Target: Transcriptional regulator AbiEi antitoxin N-terminal domain-containing protein, from Bacillota

Target sequence: MTKFEEIDKLLEQNDGYLFSKDVEKAGISRTYLASYVKERGLEKVSKGIYISPDTWKDELYILQLRYPKVIFSGETALYLHEMIDREYSQITVTVPPRFNRTRLLSEGIVIRQAQETSYNLGITELQTNFGNTVRVYDVEKTICDLVKLRGKIEVQHYQTAIKSYMRRKDKDLTRLLKYAETLKIRDEIMKYIEVMV

Starting minibinder sequence: GEREAAMASIRIQMHALKKENKVLDKRQAKAYKEIDETGSDKRIKELYEEVAEIYAARRALQRAYLALKKQLDELS

Here is the predicted structure of the unmutated complex.
């Protein structure tokens, strides 16, 4: 099997994504990788990450591959849950304590740094519009975070999101209130529920 | 054979959907640039309606892409 055929297999195994570290682990030089990328027309989408010509670039998936500890939140979580009617303007993530924010800030990412309890609360998985699995806060945690931050952000998405949540058949008001208790915003959440019911 | 030809056809179609999305990307960038530059409330409203149309069109392309990707995975 040629080295190019070995890289072909790595690319297929990862659904059109190629990682330099996998190529290196297979004992294939950076020179061979560069030749493969040129010959096959791969696109470099990040340091050490390439996609095939038929693969659609998934920015959320790529970001979380680079930074496994980021959790999609805010407007990005609303987008992933289909609770807004347009695309987010900036990717929004939440990171744990002591996470180094410098590189993400330089990339125009909106970053919220949370204490460990809030960071770990309500993490779930779902597929992006490209079929890749990402980690995101569930709908209830996303609503809690929006209510907590409402005084700092004046956006149409905030009002639309709360109305969208209350119309969901899968909403879990018990979970919402449990999260609100943990985040010390139960009274605020109760006010919204009473007005919107 | 037939299997490899079907897979090649699917990859061509997936690539075509990517190219259609690049057209939507250009429309979106132009719309947001004009939103930032115009002082007209009427024009801003029109541009956000176009942004919503672009979003709907992109979702349709993404659904078609995902369906093709599932077919490709089944043939692999």
């Amino acid at each position: 099997m040629t080295k190019f055929e070995e890289i072909d297999k790595l690319l297929e195994q990862n659904d059109g994504y190629l990682f330099s570290k996998d190529v290196e682990k297979a004992g294939i030089s950076r020179t061979y990788l560069a030749s493969y990328v040129k010959e096959r027309g791969l696109e470099k989408v990040s340091k050490g990450i390439y996609i095939s010509p038929d693969t659609w670039k998934d920015e959320l998936y790529i970001l979380q591959l680079r930074y496994p500890k980021v959790i999609f939140s805010g407007e990005t979580a609303l987008y992933l849950h289909e609770m807004i009617d347009r695309e987010y303007s900036q990717i929004t993530v939440t990171v744990p304590p002591r996470f180094n924010r410098t590189r993400l800030l330089s990339e125009g990412i909106v970053i919220r740094q949370a204490q460990e309890t809030s960071y770990n609360l309500g993490i779930t998985e779902l597929q992006t519009n490209f079929g890749n699995t990402v980690r995101v806060y569930d709908v209830e945690k996303t609503i809690c975070d929006l209510v907590k931050l409402r005084g700092k952000i004046e956006v149409q998405h905030y009002q639309t999101a709360i109305k969208s949540y209350m119309r969901r058949k899968d909403k879990d008001l018990t979970r919402l209130l449990k999260y609100a208790e943990t985040l010390k915003i139960r009274d605020e959440i109760m006010k919204y529920i009473e007005v919107m019911v | 054979g037939e299997r490899e030809a079907a897979m090649a056809s699917i990859r061509i179609q997936m690539h075509a959907l990517k190219k259609e999305n690049k057209v939507l990307d250009k429309r979106q960038a132009k719309a947001y640039k004009e939103i930032d530059e115009t002082g007209s409330d009427k024009r801003i409203k029109e541009l956000y309606e176009e942004v919503a149309e672009i979003y709907a069109a992109r979702r349709a392309l993404q659904r078609a892409y995902l369906a093709l990707k599932k077919q490709l995975d089944e043939l692999s």

All structures and effects on binding described here are computed rather than measured, and each outcome reflects how a structure prediction model judges the interface.

Gln62Asn weakens the modelled interaction relative to the starting design, which serves as the baseline. On the binder's second helix, Gln62 lies against target Trp56, Asn129 and Phe130 and hydrogen-bonds to Asn129. Asparagine keeps the amide but is one methylene shorter, so it may fall short of these partners. The variant cannot be placed reliably on the target, and the edit is dropped.

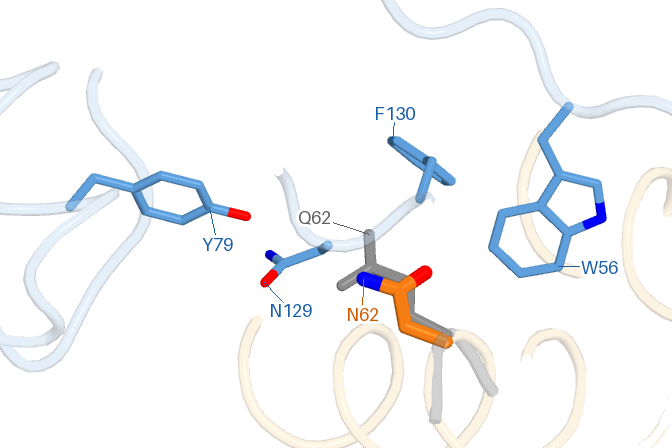
Gln62Asn near target Trp56, Tyr79, Asn129 and Phe130, with the old side chain in gray, the new one in orange and target residues in blue. Each close-up shows one of several predicted models, with close polar atoms joined by dashes; the text counts only contacts that most of the models share.

With Lys69His, the modelled interaction also gets weaker. Lys69, further along the second helix, rests against target Asp15. Histidine is shorter and mostly uncharged at neutral pH, which plausibly makes it a poorer neighbour for a carboxylate, although its own position is uncertain. The baseline keeps lysine.

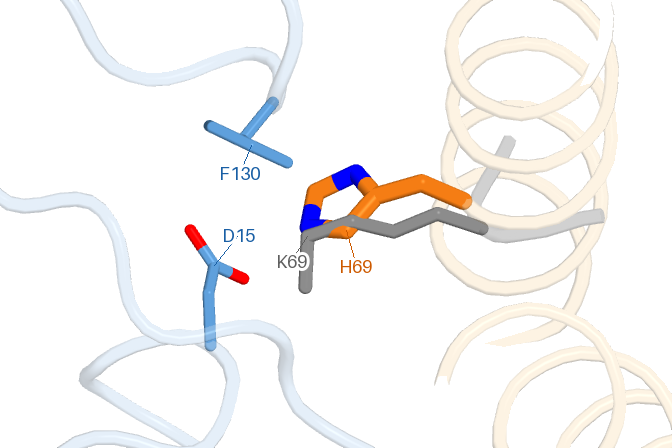
Lys69His, shown with target Asp15 and Phe130.

Asn21Met + Tyr55Leu makes the modelled interaction much weaker and is not carried forward. In the baseline, Asn21 on the first helix touches target Trp56, while Tyr55 on the second lies against target Arg86 and Glu87. The edits replace a small amide and an aromatic ring with aliphatic side chains. No dependable arrangement of the complex emerges, and the loss cannot be assigned to either edit alone.

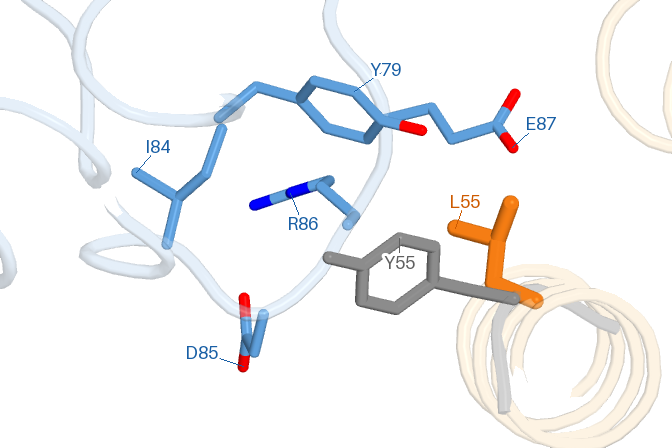
Tyr55Leu near target Tyr79, Asp85, Arg86 and Glu87, with the variant laid onto the baseline's pose.

A weaker modelled interaction follows from Arg11Asn. On the first helix, Arg11 lies against target Asp54 and forms a salt bridge with it. The short, neutral asparagine cannot supply that charge pairing, a likely reason for the loss, though the variant's contacts are unresolved. Arg11 stays.

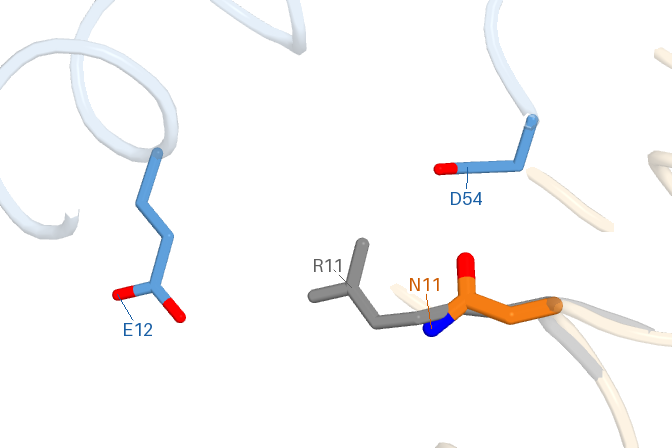
Arg11Asn superposed on the baseline's pose, with target Glu12 and Asp54.

Leu61Glu lowers the modelled strength of the interaction and is set aside. Leu61, on the second helix, is one of the binder residues gathered around target Trp56. Glutamate would put a charge where a hydrophobic side chain meets the indole ring, and shielding a carboxylate from water is costly. This remains an inference, as the variant has no trustworthy pose.

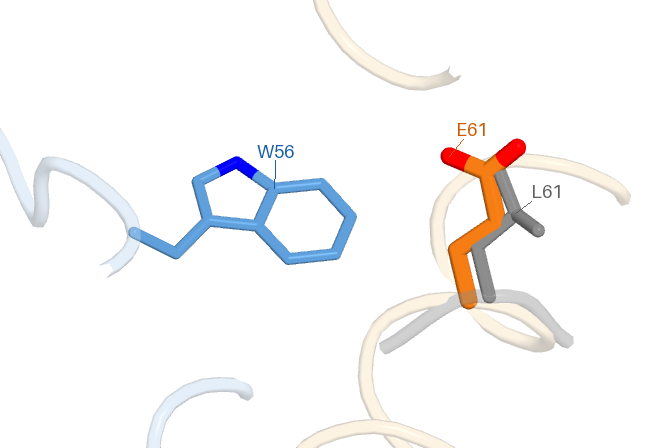
Leu61Glu beside target Trp56, with the variant overlaid on the baseline's pose.

Tyr55Phe leaves the modelled interaction about the same. Phenylalanine keeps the tyrosine's contacts with target Arg86 and Glu87 and also touches target Tyr79 and Asp85. The hydroxyl therefore appears dispensable, but the added contacts bring no clear benefit, and the baseline retains Tyr55.

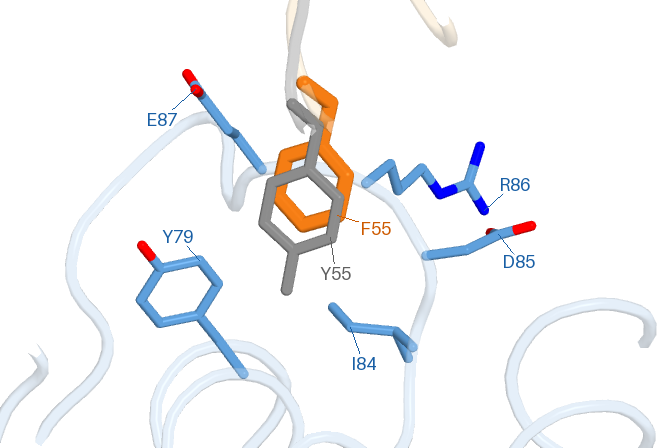
Tyr55Phe among target Tyr79, Ile84, Asp85, Arg86 and Glu87.

After Lys18Pro, the modelled interaction is essentially unchanged. Lys18, on the first helix, hydrogen-bonds to the backbone of target Pro53 and Thr55 and leans on target Thr55 and Trp56. Proline keeps only the Trp56 contact. Elsewhere, binder Leu17 reaches Trp56 and binder Lys69 gains a salt bridge to target Asp15. Against this, binder Arg11 loses its bridge to target Asp54, and binder His15 and Gln62 lose their packing with target Pro53 and Phe130, respectively. These gains and losses may offset one another, despite proline's tendency to disrupt helices. The edit is not adopted.

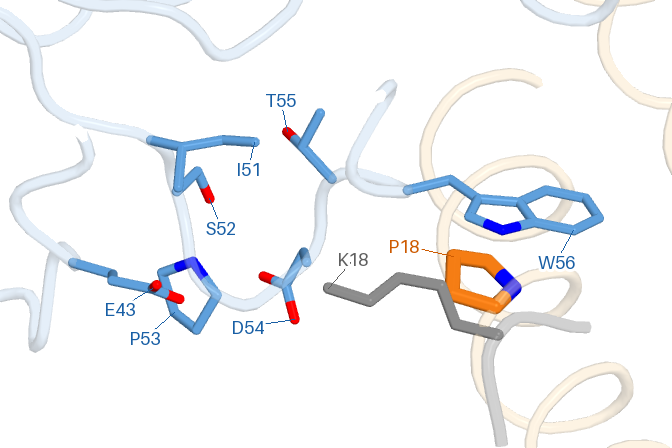
Lys18Pro with target Glu43 and the stretch from Ile51 to Trp56.

The modelled interaction gets weaker with Tyr55Ile, so the baseline stands. Whether isoleucine preserves the packing against target Arg86 and Glu87 is unclear, because the binder's placement becomes uncertain. Since phenylalanine is tolerated, a flat ring may suit this surface better than a shorter, β-branched side chain, at least in the present baseline.

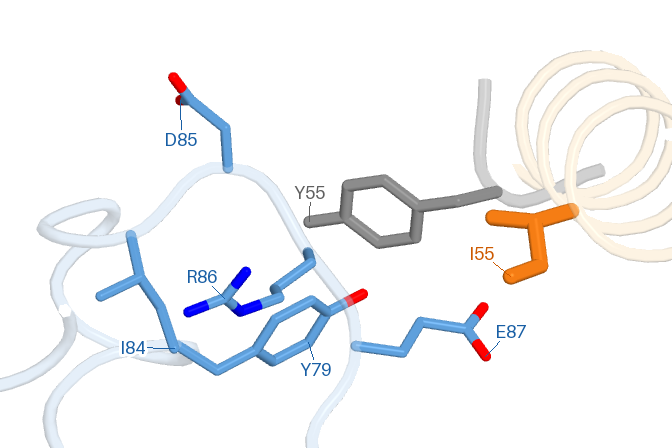
Tyr55Ile, shown with target Tyr79, Ile84, Asp85, Arg86 and Glu87.

Lys18Thr yields a weaker modelled interaction and is discarded. The variant has no well-defined pose, and threonine is probably too short to reproduce the lysine's hydrogen bonds to the backbone of target Pro53 and Thr55. However, proline gives up those bonds without a net penalty, so their loss alone does not explain the result.

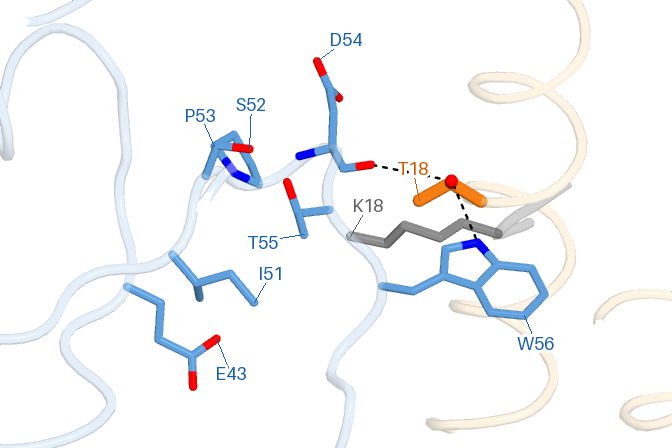
Lys18Thr near target Glu43, Pro53, Thr55 and Trp56.

Met14Ile strengthens the modelled interaction and becomes part of the baseline. At this first-helix position, both side chains sit against target Asp54. The new contacts arise on the second helix, where binder Arg59 meets target Asn129, binder Tyr65 meets target Thr55, and binder Leu72 meets target Asp54. The more compact, less flexible isoleucine may let the whole binder settle differently against the target.

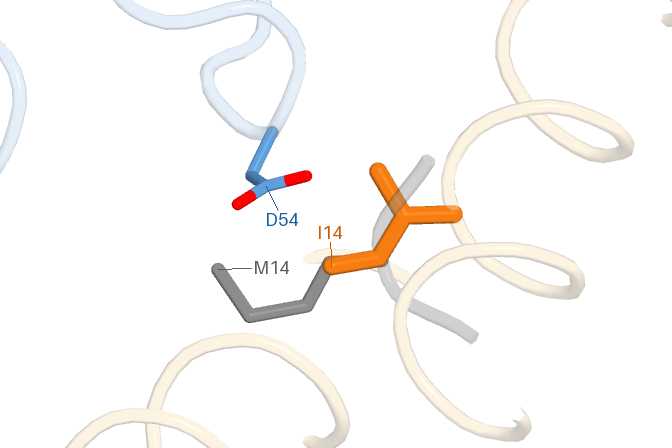
Met14Ile beside target Asp54.

On that baseline, Arg58Lys makes the modelled interaction stronger and is also kept. Arg58, on the second helix, forms a salt bridge with target Glu87, whereas lysine pairs with target Glu59. Binder Arg59 meanwhile loses its contact with target Asn129. Because the positive charge is conserved, the gain probably reflects the reach and shape of the side chain and the acidic partner that these select.

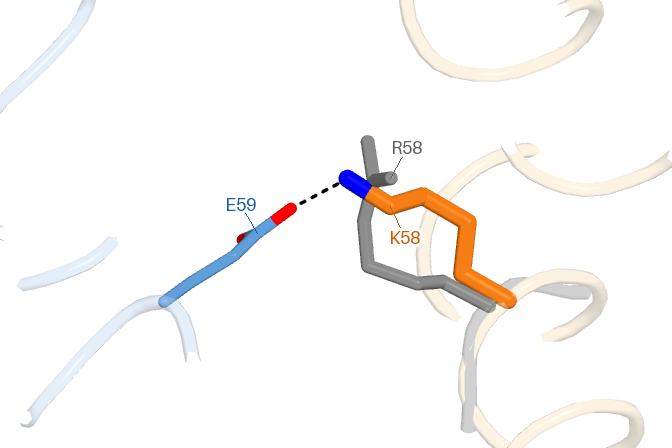
Arg58Lys and target Glu59, with the previous binder laid onto the new pose.

With Arg11Val, the modelled interaction is weaker than in the baseline carrying Met14Ile + Arg58Lys. Valine only grazes target Asp54, where arginine provides both packing and a salt bridge. A small nonpolar residue seems a poor match for this acidic loop position, and the edit is rejected.

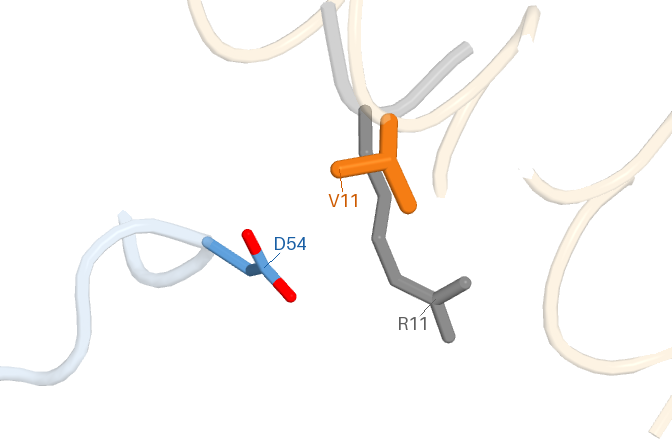
Arg11Val, shown with target Asp54.

Arg11Tyr likewise weakens the modelled interaction. Tyrosine is large enough to stay against target Asp54 but cannot form the salt bridge. Together with the asparagine and valine variants, this suggests that bulk does not substitute for positive charge here. The baseline again keeps Arg11.

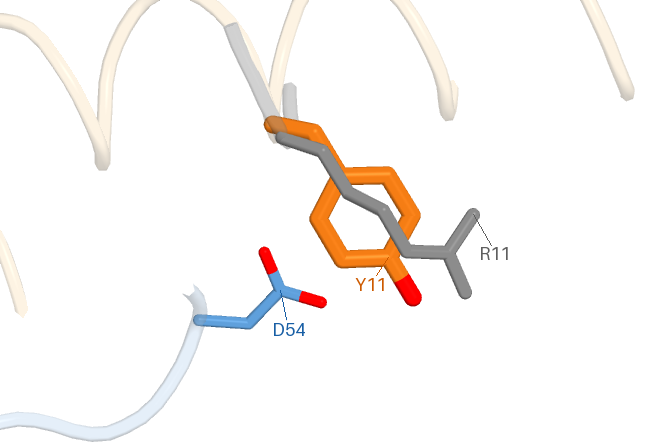
Arg11Tyr next to target Asp54.

The modelled interaction becomes far weaker with Tyr65Asp. In the baseline, this second-helix tyrosine hydrogen-bonds to the backbone of target Asp54 and nestles against target Trp56 and Phe130. Aspartate removes the aromatic surface and would bring a negative charge near Asp54. Both effects could contribute, but the predicted complex is too uncertain to show what the new residue does. Tyr65 is retained.

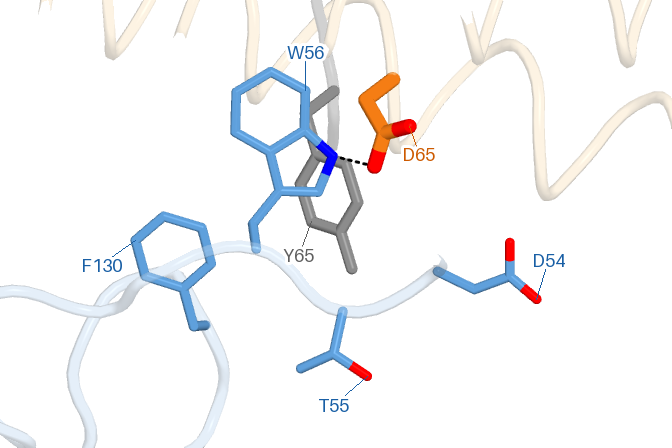
Tyr65Asp with target Asp54, Thr55, Trp56 and Phe130.

Tyr55Gln + Arg59Phe makes the modelled interaction far stronger, and both edits are kept. In the current baseline, binder Tyr55 rests on target Ser89 rather than on its starting partners, and glutamine preserves that contact. One helical turn away, binder Arg59 lies along target Glu87, forms a salt bridge with it and hydrogen-bonds to the backbone of target Tyr88. Phenylalanine trades those polar bonds for packing against target Tyr79, Glu87 and Tyr88. A ring may fit this tyrosine-lined patch better than a charged group, but neither edit is tested alone, so the gain belongs to the pair.

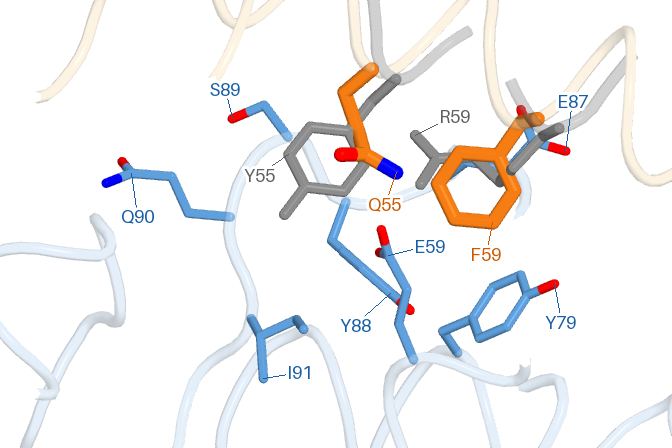
Tyr55Gln + Arg59Phe near target Tyr79, Glu87, Tyr88 and Ser89.

The best design overall carries Met14Ile + Tyr55Gln + Arg58Lys + Arg59Phe. Its interface is confidently predicted, and its modelled interaction is much stronger than that of the starting design.

Final sequence: GEREAAMASIRIQIHALKKENKVLDKRQAKAYKEIDETGSDKRIKELYEEVAEIQAAKFALQRAYLALKKQLDELS

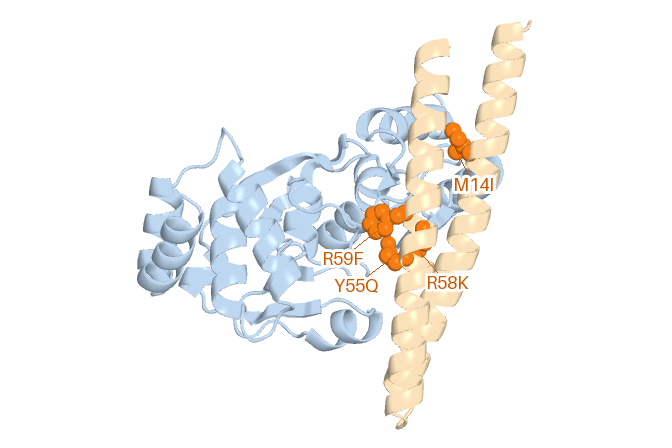
The whole final complex, with the target in pale blue, the binder in pale orange and the side chains that differ from the start as orange spheres.

For this target, the predictions favor a binder that surrounds the loop residue Trp56 and covers nearby Phe130. Binder Leu17, Lys18, Asn21, Leu61 and Tyr65 contact the tryptophan, while binder Gln62, Tyr65 and Leu66 contact the phenylalanine. The substitutions tried support a hydrophobic side chain at binder position 61, the reach of glutamine at 62 and an aromatic ring at 65. At the target patch formed by Tyr79 and Glu87 to Ser89, the preferred binder combination is Phe59 with Gln55.

Around this packing, the predictions favor positive side chains that reach the target's acidic residues, notably binder Arg11 at target Asp54 and binder Lys58 at target Glu59. Isoleucine is preferred to methionine at binder position 14. Changes predicted to weaken binding, and so best avoided, are neutral replacements for binder Arg11, acidic residues at 61 or 65, a shorter amide at 62 and, in the starting context, threonine at 18, isoleucine at 55 or histidine at 69.